Q: The target is the flagellar protein FliJ from Enterococcus, with the sequence: MNDIDYDQKNYQFRMRIEQLQQDQLGIKKEQRQVEEQQDAFFYLQQKEQQAYEFVLNSCETEERAIYQDRGDESLHLAKKVQLELEEQQVELQKEYRSLLDQEESINAEQTSFWKQKEGESSGT

The starting nanobody, numbered sequentially along its chain, is: QVQLQESGGGLVQAGGSLRLTCALSERTIAIATLGWFRQPPGKEREFVASLDVNSGSTHYTDSVKGRFTISRDNAENTLYLQMNSLKTEDTAVYYCAASLTPGGYSEDDYDYWGQGTQVTVSS

Predicted starting complex, target first:
């Protein structure tokens, strides 16, 4: 392998690693965004449940069943949203792990390439 | 989520050629391996070809070596399968697939699948 081909291979390794590292940072940013959504949703759900508790303690007996049913429906919908956000976190973690594994594979390939070049130079 | 859509299937005479196309969604940043599988009539789905996204290395099942070529267009985010010298035993539903695992050759290694496109090779 001549010096030009060697330099082109090293450039290709660097470009592949840089892209993977940029994608890893992008996944971390997305994970933070989902975490912020989870935190914001949890806060709002707590406030909503406190409001239903207040209404149930101060409403007339005839109205109580309606507010209880709406509070129960709100809890069900909140659980569904929370599960969907958790599923997004699981998928992002899989993608992040895949990008780390791909970087490891490229680093191993690059190490083998460097060892081959050293062997050629030494074996002269 | 990664979404895959095959096209380019159809009816072709034995000895003919066909190029399958798989469009990938914009959500492809973690894909490590792309592949083609096929399901012949009355048989289980079987591996055809794979492409390692980072190295460009390809692998083919023995029955298609020298006749089929897997390739990718990064600018169009598209996977291809060029099928030459087609035989009646190549008749199958062809699926494109994507894996988060480098070097996946087994169906179980692939996480995302297209809906399939029919290829029929007549004598």

A: All structures and outcomes discussed here are model predictions, not experimental findings.

Q: The first design pairs T28S in CDR1 with S55D in CDR2. Binder Thr28 has no stable target contact, and Ser55 only grazes target Arg16 and Glu109. What happens?

A: The calculation disfavors it relative to the starting design, which remains the parent. No reliable pose emerges. An aspartate near target Glu109 might be repelled, but the two substitutions cannot be judged separately.

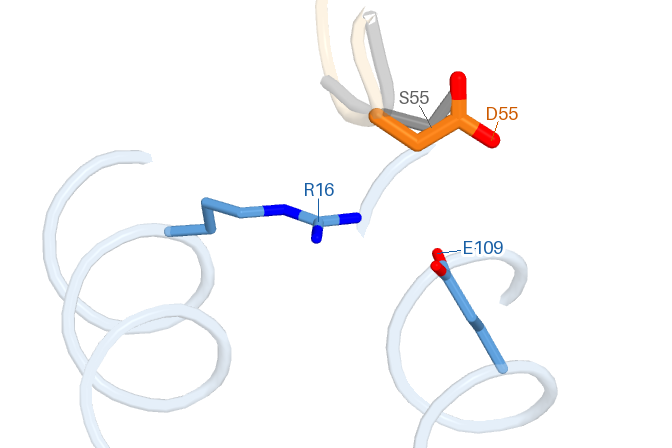
S55D overlaid on the parent's pose near target Arg16 and Glu109, with the old side chain gray, the new one orange and target residues blue. These views use one predicted model apiece and draw its polar contacts as dashes; some don't hold up in repeat predictions, and the text doesn't count them.

Q: What about R27Y with Y112F? Binder Arg27, in CDR1, forms salt bridges with target Glu30 and Glu95, while Tyr112, in CDR3, hydrogen-bonds to target Glu91.

A: This pair is disfavored, and its placement is uncertain. Tyrosine lacks arginine's charge and phenylalanine lacks tyrosine's hydroxyl, so each probably deprives a target glutamate of its partner.

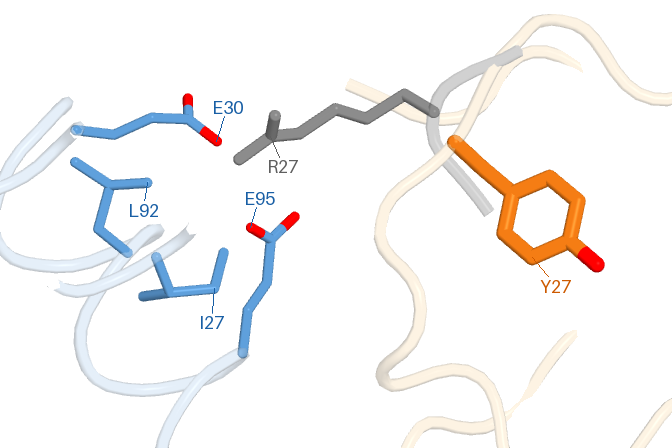
R27Y overlaid on the parent's pose, with target Ile27, Glu30, Leu92 and Glu95.

Q: How do A32G and L100F fare? In CDR1, Ala32 rests against target Gln102. In CDR3, Leu100 lies against target Lys94 and Ser98, with a backbone hydrogen bond to Ser98.

A: The calculation prefers the parent and cannot place this design with confidence. Glycine removes a methyl group and may loosen the loop, while phenylalanine may be too bulky for the leucine's site.

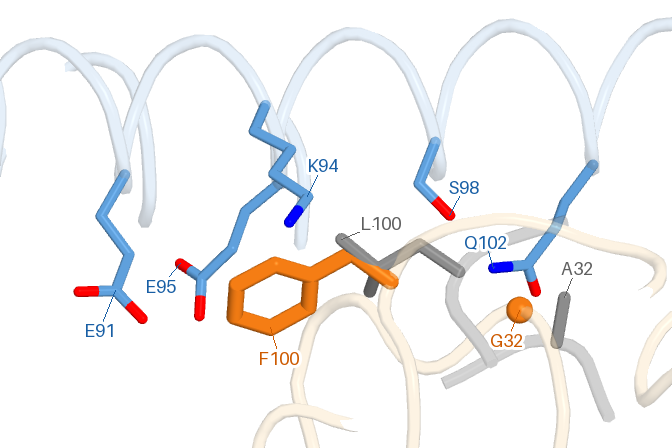
L100F and A32G, with target Glu91, Lys94, Glu95, Ser98 and Gln102.

Q: I29N and I31V both fall in CDR1, where Ile29 leans on target Asp23 and Ile31 just brushes target Gln102. What is the result?

A: They are disfavored together, with no dependable pose. Asparagine may give up the isoleucine's packing without gaining much in return, though this design does not isolate it.

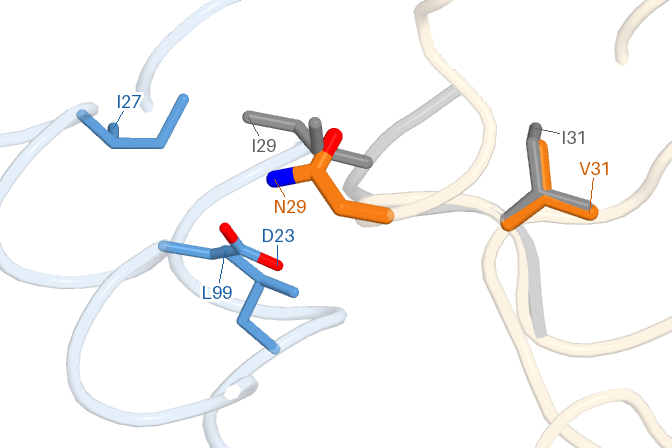
I29N and I31V overlaid on the parent's pose, with target Asp23, Ile27 and Leu99.

Q: R27H changes the binder arginine that pairs with target Glu30 and Glu95. With it comes N54Q in CDR2, where Asn54 has a backbone hydrogen bond to target Arg16, hydrogen-bonds to Gln102 and touches Ile106. How do they do?

A: The design is disfavored, and its contacts cannot be read reliably. Histidine is shorter than arginine and mostly neutral, so the salt bridges are likely lost. Glutamine keeps the amide but may push it out of position.

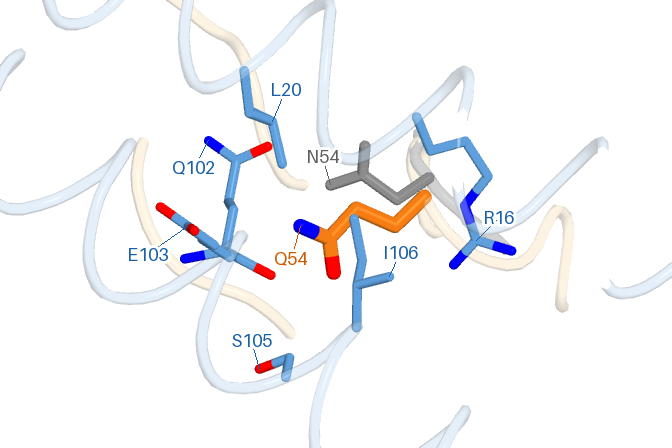
N54Q overlaid on the parent's pose, with target Arg16, Gln102 and Ile106.

Q: And I29V with Y112K, replacing the binder isoleucine against target Asp23 and the tyrosine bonded to target Glu91?

A: The calculation disfavors them and settles on no pose. Valine has less reach than isoleucine. Lysine could in principle pair with Glu91, but may be too flexible to stand in for the tyrosine.

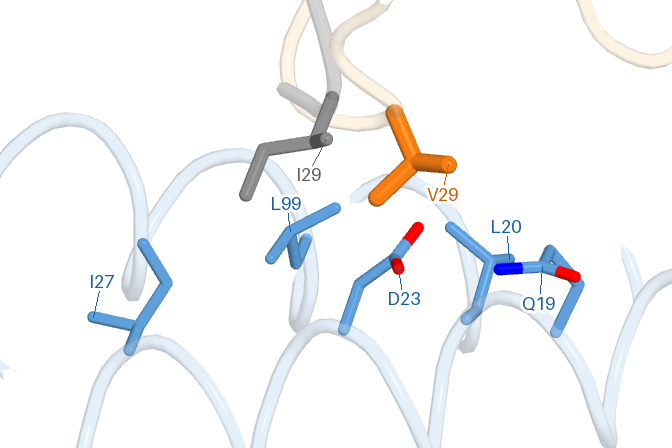
I29V overlaid on the parent's pose, with target Leu20, Asp23, Ile27 and Leu99.

Q: What does I29R do alone, at the binder position that lies against target Asp23?

A: It is favored by the calculation, and this design becomes the parent. Arg29 keeps the contact with target Asp23, adds packing against target Ile27 and forms salt bridges with target Glu30 and Glu95. Arginine probably suits this patch because its long stem can cover nonpolar surface while its charged tip reaches the acids.

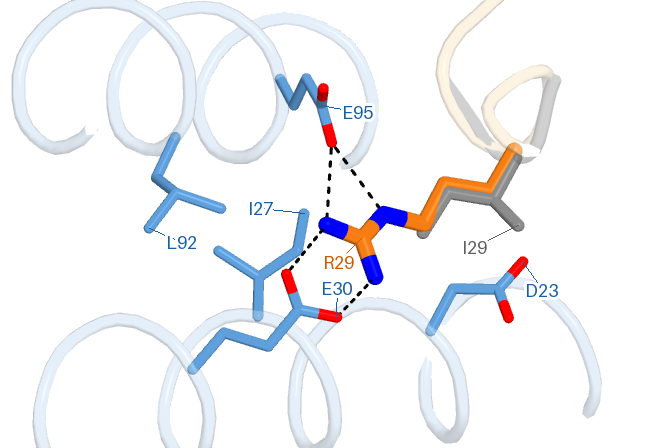
I29R, with target Asp23, Ile27, Glu30, Leu92 and Glu95.

Q: Next come L100D and Y112H in CDR3. Leu100 sits against target Lys94 and Ser98, and Tyr112 bonds to target Glu91. How does this compare with the parent?

A: It is strongly disfavored, with no trustworthy pose. Aspartate puts a charge where a nonpolar side chain packed, close to the target's own glutamates, and histidine may fall short of Glu91.

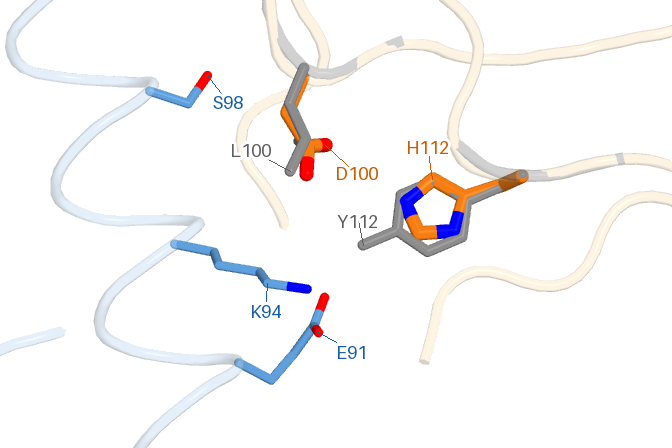
L100D and Y112H overlaid on the parent's pose, with target Glu91, Lys94 and Ser98.

Q: Consider A30F with N54I. Binder Ala30, in CDR1, touches target Glu95 and has backbone hydrogen bonds to Ser98 and Gln102. Binder Asn54 engages target Arg16, Gln102 and Ile106.

A: The calculation disfavors this by a wide margin, leaving the pose unresolved. A rigid ring may crowd a spot where the loop runs close to the helix, and isoleucine cannot hydrogen-bond through its side chain. Either could be responsible.

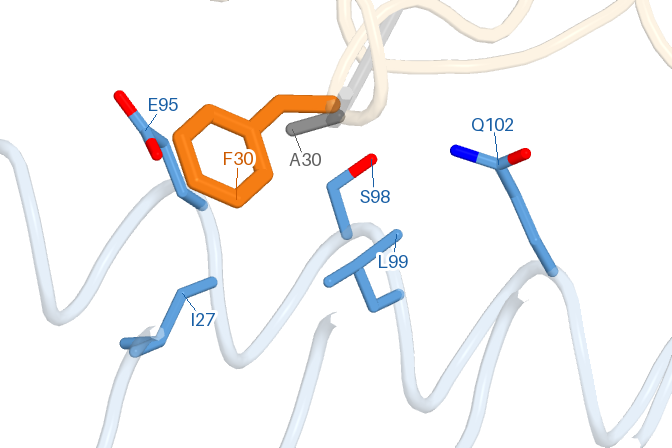
A30F overlaid on the parent's pose, with target Glu95, Ser98, Leu99 and Gln102.

Q: What of R29K and L100Q? Binder Arg29 contacts target Asp23, Ile27, Glu30 and Glu95, and Leu100 contacts target Lys94 and Ser98.

A: These are heavily disfavored, and no clear pose results. Lysine keeps the charge but lacks arginine's broad tip for bridging acids, while glutamine makes a packing position polar. Their shares of the loss are unknown.

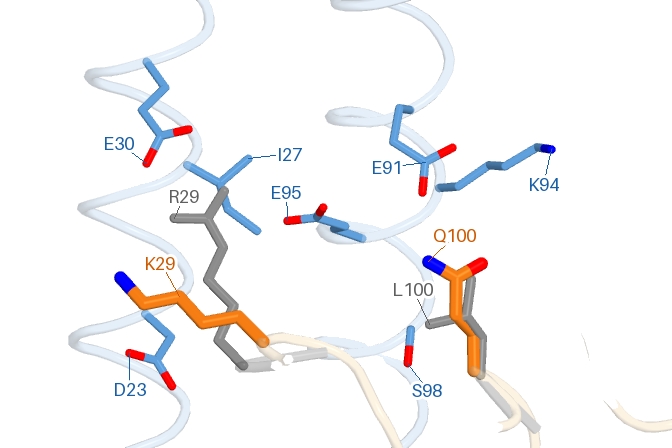
R29K and L100Q overlaid on the parent's pose, with target Asp23, Glu30, Lys94, Glu95 and Ser98.

Q: How about A30E and L100G, replacing the binder alanine beside target Glu95 and the leucine on target Lys94 and Ser98?

A: The parent is favored by far, and the design has no convincing placement. The new glutamate would probably face a like charge in Glu95, and glycine leaves no side chain to pack.

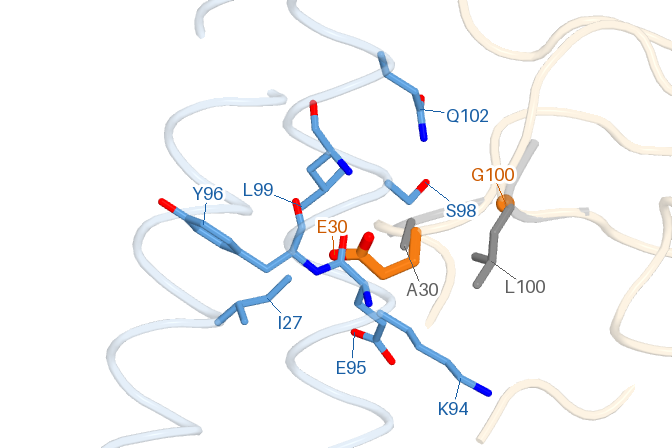
A30E and L100G overlaid on the parent's pose, with target Lys94, Glu95, Ser98 and Leu99.

Q: What happens with N54I by itself, at the binder asparagine that meets target Arg16, Gln102 and Ile106?

A: It is strongly disfavored, without a reliable pose. This substitution alone could account for the earlier result with A30F, so that design says little about phenylalanine. Nonpolar bulk near target Ile106 apparently cannot make up for the amide's hydrogen bonding.

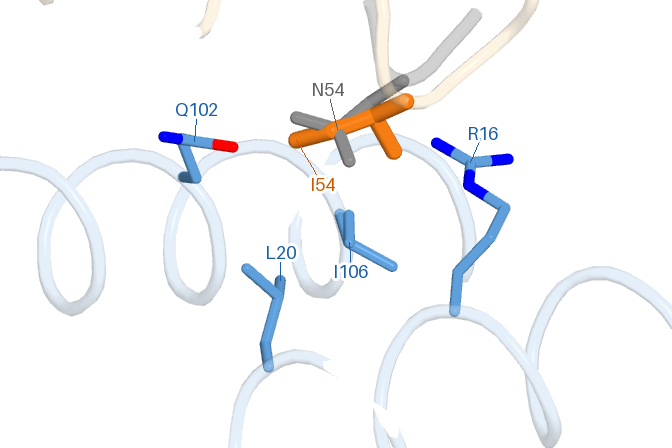
N54I, with target Arg16, Leu20, Gln102 and Ile106.

Q: And L100I alone, where the binder leucine lies against target Lys94 and Ser98?

A: The calculation disfavors it and gives no firm pose. Isoleucine matches leucine in size and greasiness but branches next to the backbone. Shape therefore seems to matter here, perhaps for the packing or for the backbone hydrogen bond to Ser98.

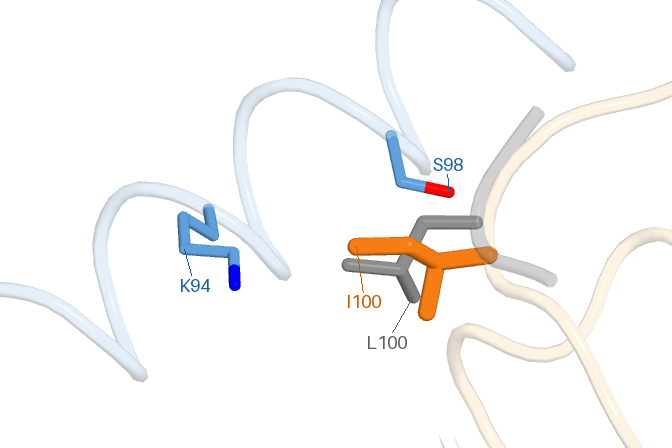
L100I, with target Lys94 and Ser98.

Q: What about I31V on its own? Binder Ile31 makes only glancing contact with target Gln102.

A: This is favored, and the new parent carries both I29R and I31V. Val31 still only skims Gln102. Elsewhere, binder Asn54 trades its backbone hydrogen bond to target Arg16 for a side-chain one, and Leu100 stops packing against target Ser98. These shifts do not clearly explain the gain. They come with a substitution that was disfavored alongside I29N, so the asparagine may have been the liability there, although the parent also differed.

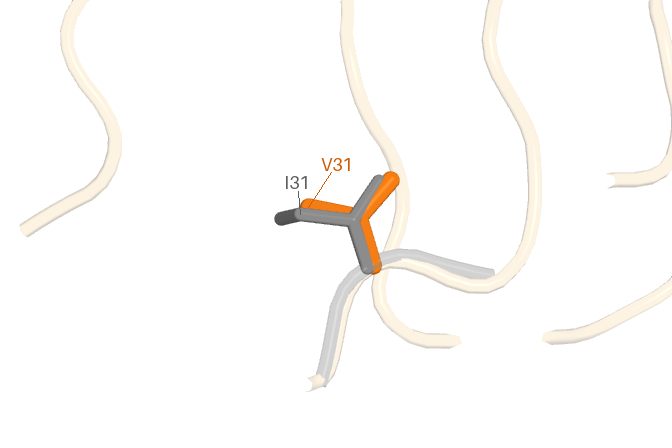
I31V, with no target residue close enough to be drawn.

Q: Binder Asn54 now hydrogen-bonds to target Arg16 and Gln102 and lies against Arg16 and Ile106. How does N54E fare?

A: It is sharply disfavored by the calculation, and the pose becomes uncertain. A salt bridge with Arg16 might seem attractive, but glutamate is longer than asparagine and cannot donate a side-chain hydrogen bond. Taken with the glutamine and isoleucine designs, this suggests that the site needs a short, neutral amide.

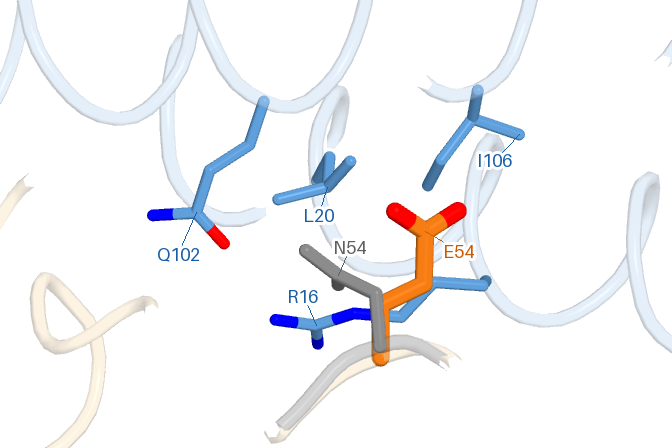
N54E overlaid on the parent's pose, with target Arg16, Leu20, Gln102 and Ile106.

Q: P102I and Y105E are both in CDR3. Binder Pro102 lightly touches target Gln102, and Tyr105 has no lasting target contact. What is the outcome?

A: The calculation favors the pair, and both are carried forward. Binder Ile102 packs against target Asp101 and Gln102, while Glu105 still makes no stable contact. Binder Arg27 also regains a salt bridge with target Glu30. The added packing is a plausible cause, but an indirect effect of Y105E cannot be excluded.

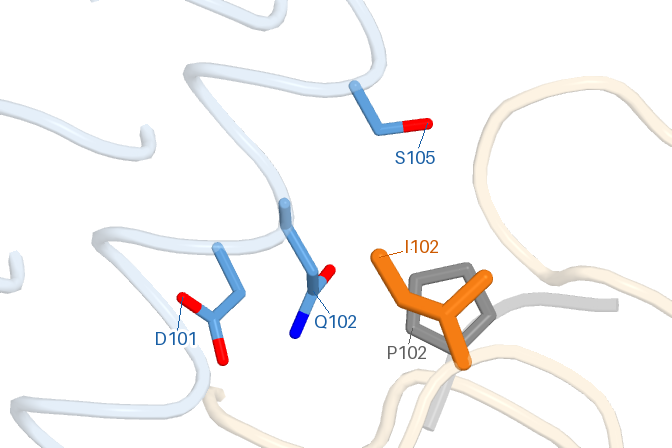
P102I, with target Asp101, Gln102 and Ser105.

Q: What about A30L with G104A? Binder Ala30 now rests on target Glu95 and Leu99, with backbone hydrogen bonds to Ser98 and Gln102. Gly104, in CDR3, has no persistent target contact.

A: The design is favored, and both substitutions are kept. Binder Leu30 packs against target Asp23, Glu95 and Leu99, retaining the backbone bond to Gln102 but not the one to Ser98. Binder Arg29 leaves target Ile27, Glu30 and Glu95 for a salt bridge with Asp23, and Leu100 gains packing on target Glu95. Leucine may fill the space beside Leu99 better than alanine does. Ala104 has no steady contact but could stiffen its loop, so neither substitution gets sole credit.

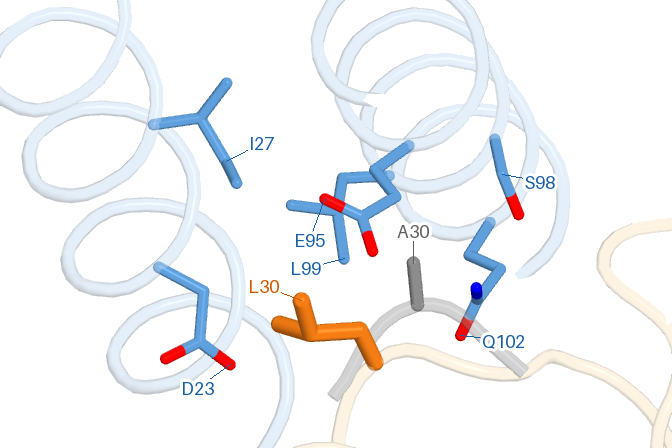
A30L, with target Asp23, Ile27, Glu95, Ser98, Leu99 and Gln102.

Q: Which design is best overall?

A: The last one, which carries I29R, A30L, I31V, P102I, G104A and Y105E. The calculation favors it greatly over the start, though its predicted interface is only moderately confident.

Its sequence is: QVQLQESGGGLVQAGGSLRLTCALSERTRLVATLGWFRQPPGKEREFVASLDVNSGSTHYTDSVKGRFTISRDNAENTLYLQMNSLKTEDTAVYYCAASLTIGAESEDDYDYWGQGTQVTVSS

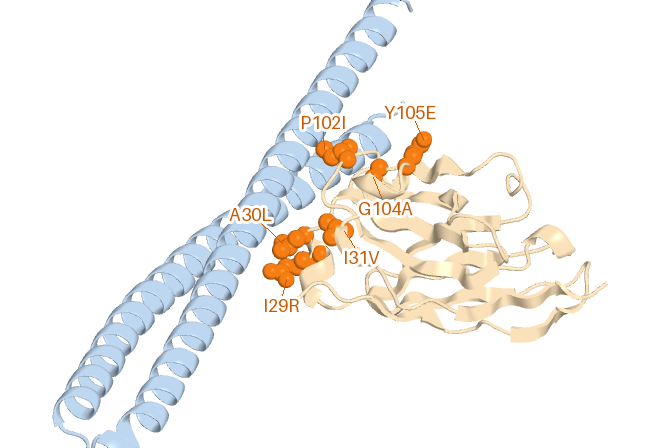
The whole final complex, with the target pale blue, the binder pale orange and side chains that differ from the start as orange spheres.

Q: What does this target want from a binder?

A: The predictions favor positive charge toward the acids on its helices, with binder Arg27 facing target Glu30 and Glu95 and binder Arg29 facing target Asp23. They also favor aliphatic packing: binder Leu30 against target Asp23, Glu95 and Leu99, Leu100 against target Lys94, Glu95 and Ser98, and Ile102 against target Asp101 and Gln102. The evidence for Leu30 and Ile102 comes from paired substitutions.

Among polar contacts, the predictions favor keeping the short amide of binder Asn54 by target Arg16 and Gln102, and the hydroxyl of Tyr112 by target Glu91. In the binder's CDR1, Ala32 supplies a small contact with target Gln102, and valine is preferred to isoleucine at position 31.

The clearest things to avoid are isoleucine or glutamate at binder position 54 and isoleucine at 100, each disfavored alone. Paired substitutions also argue, less firmly, against removing either arginine, replacing Tyr112, placing acids at binder positions 30 or 100, or making position 100 polar, aromatic or tiny.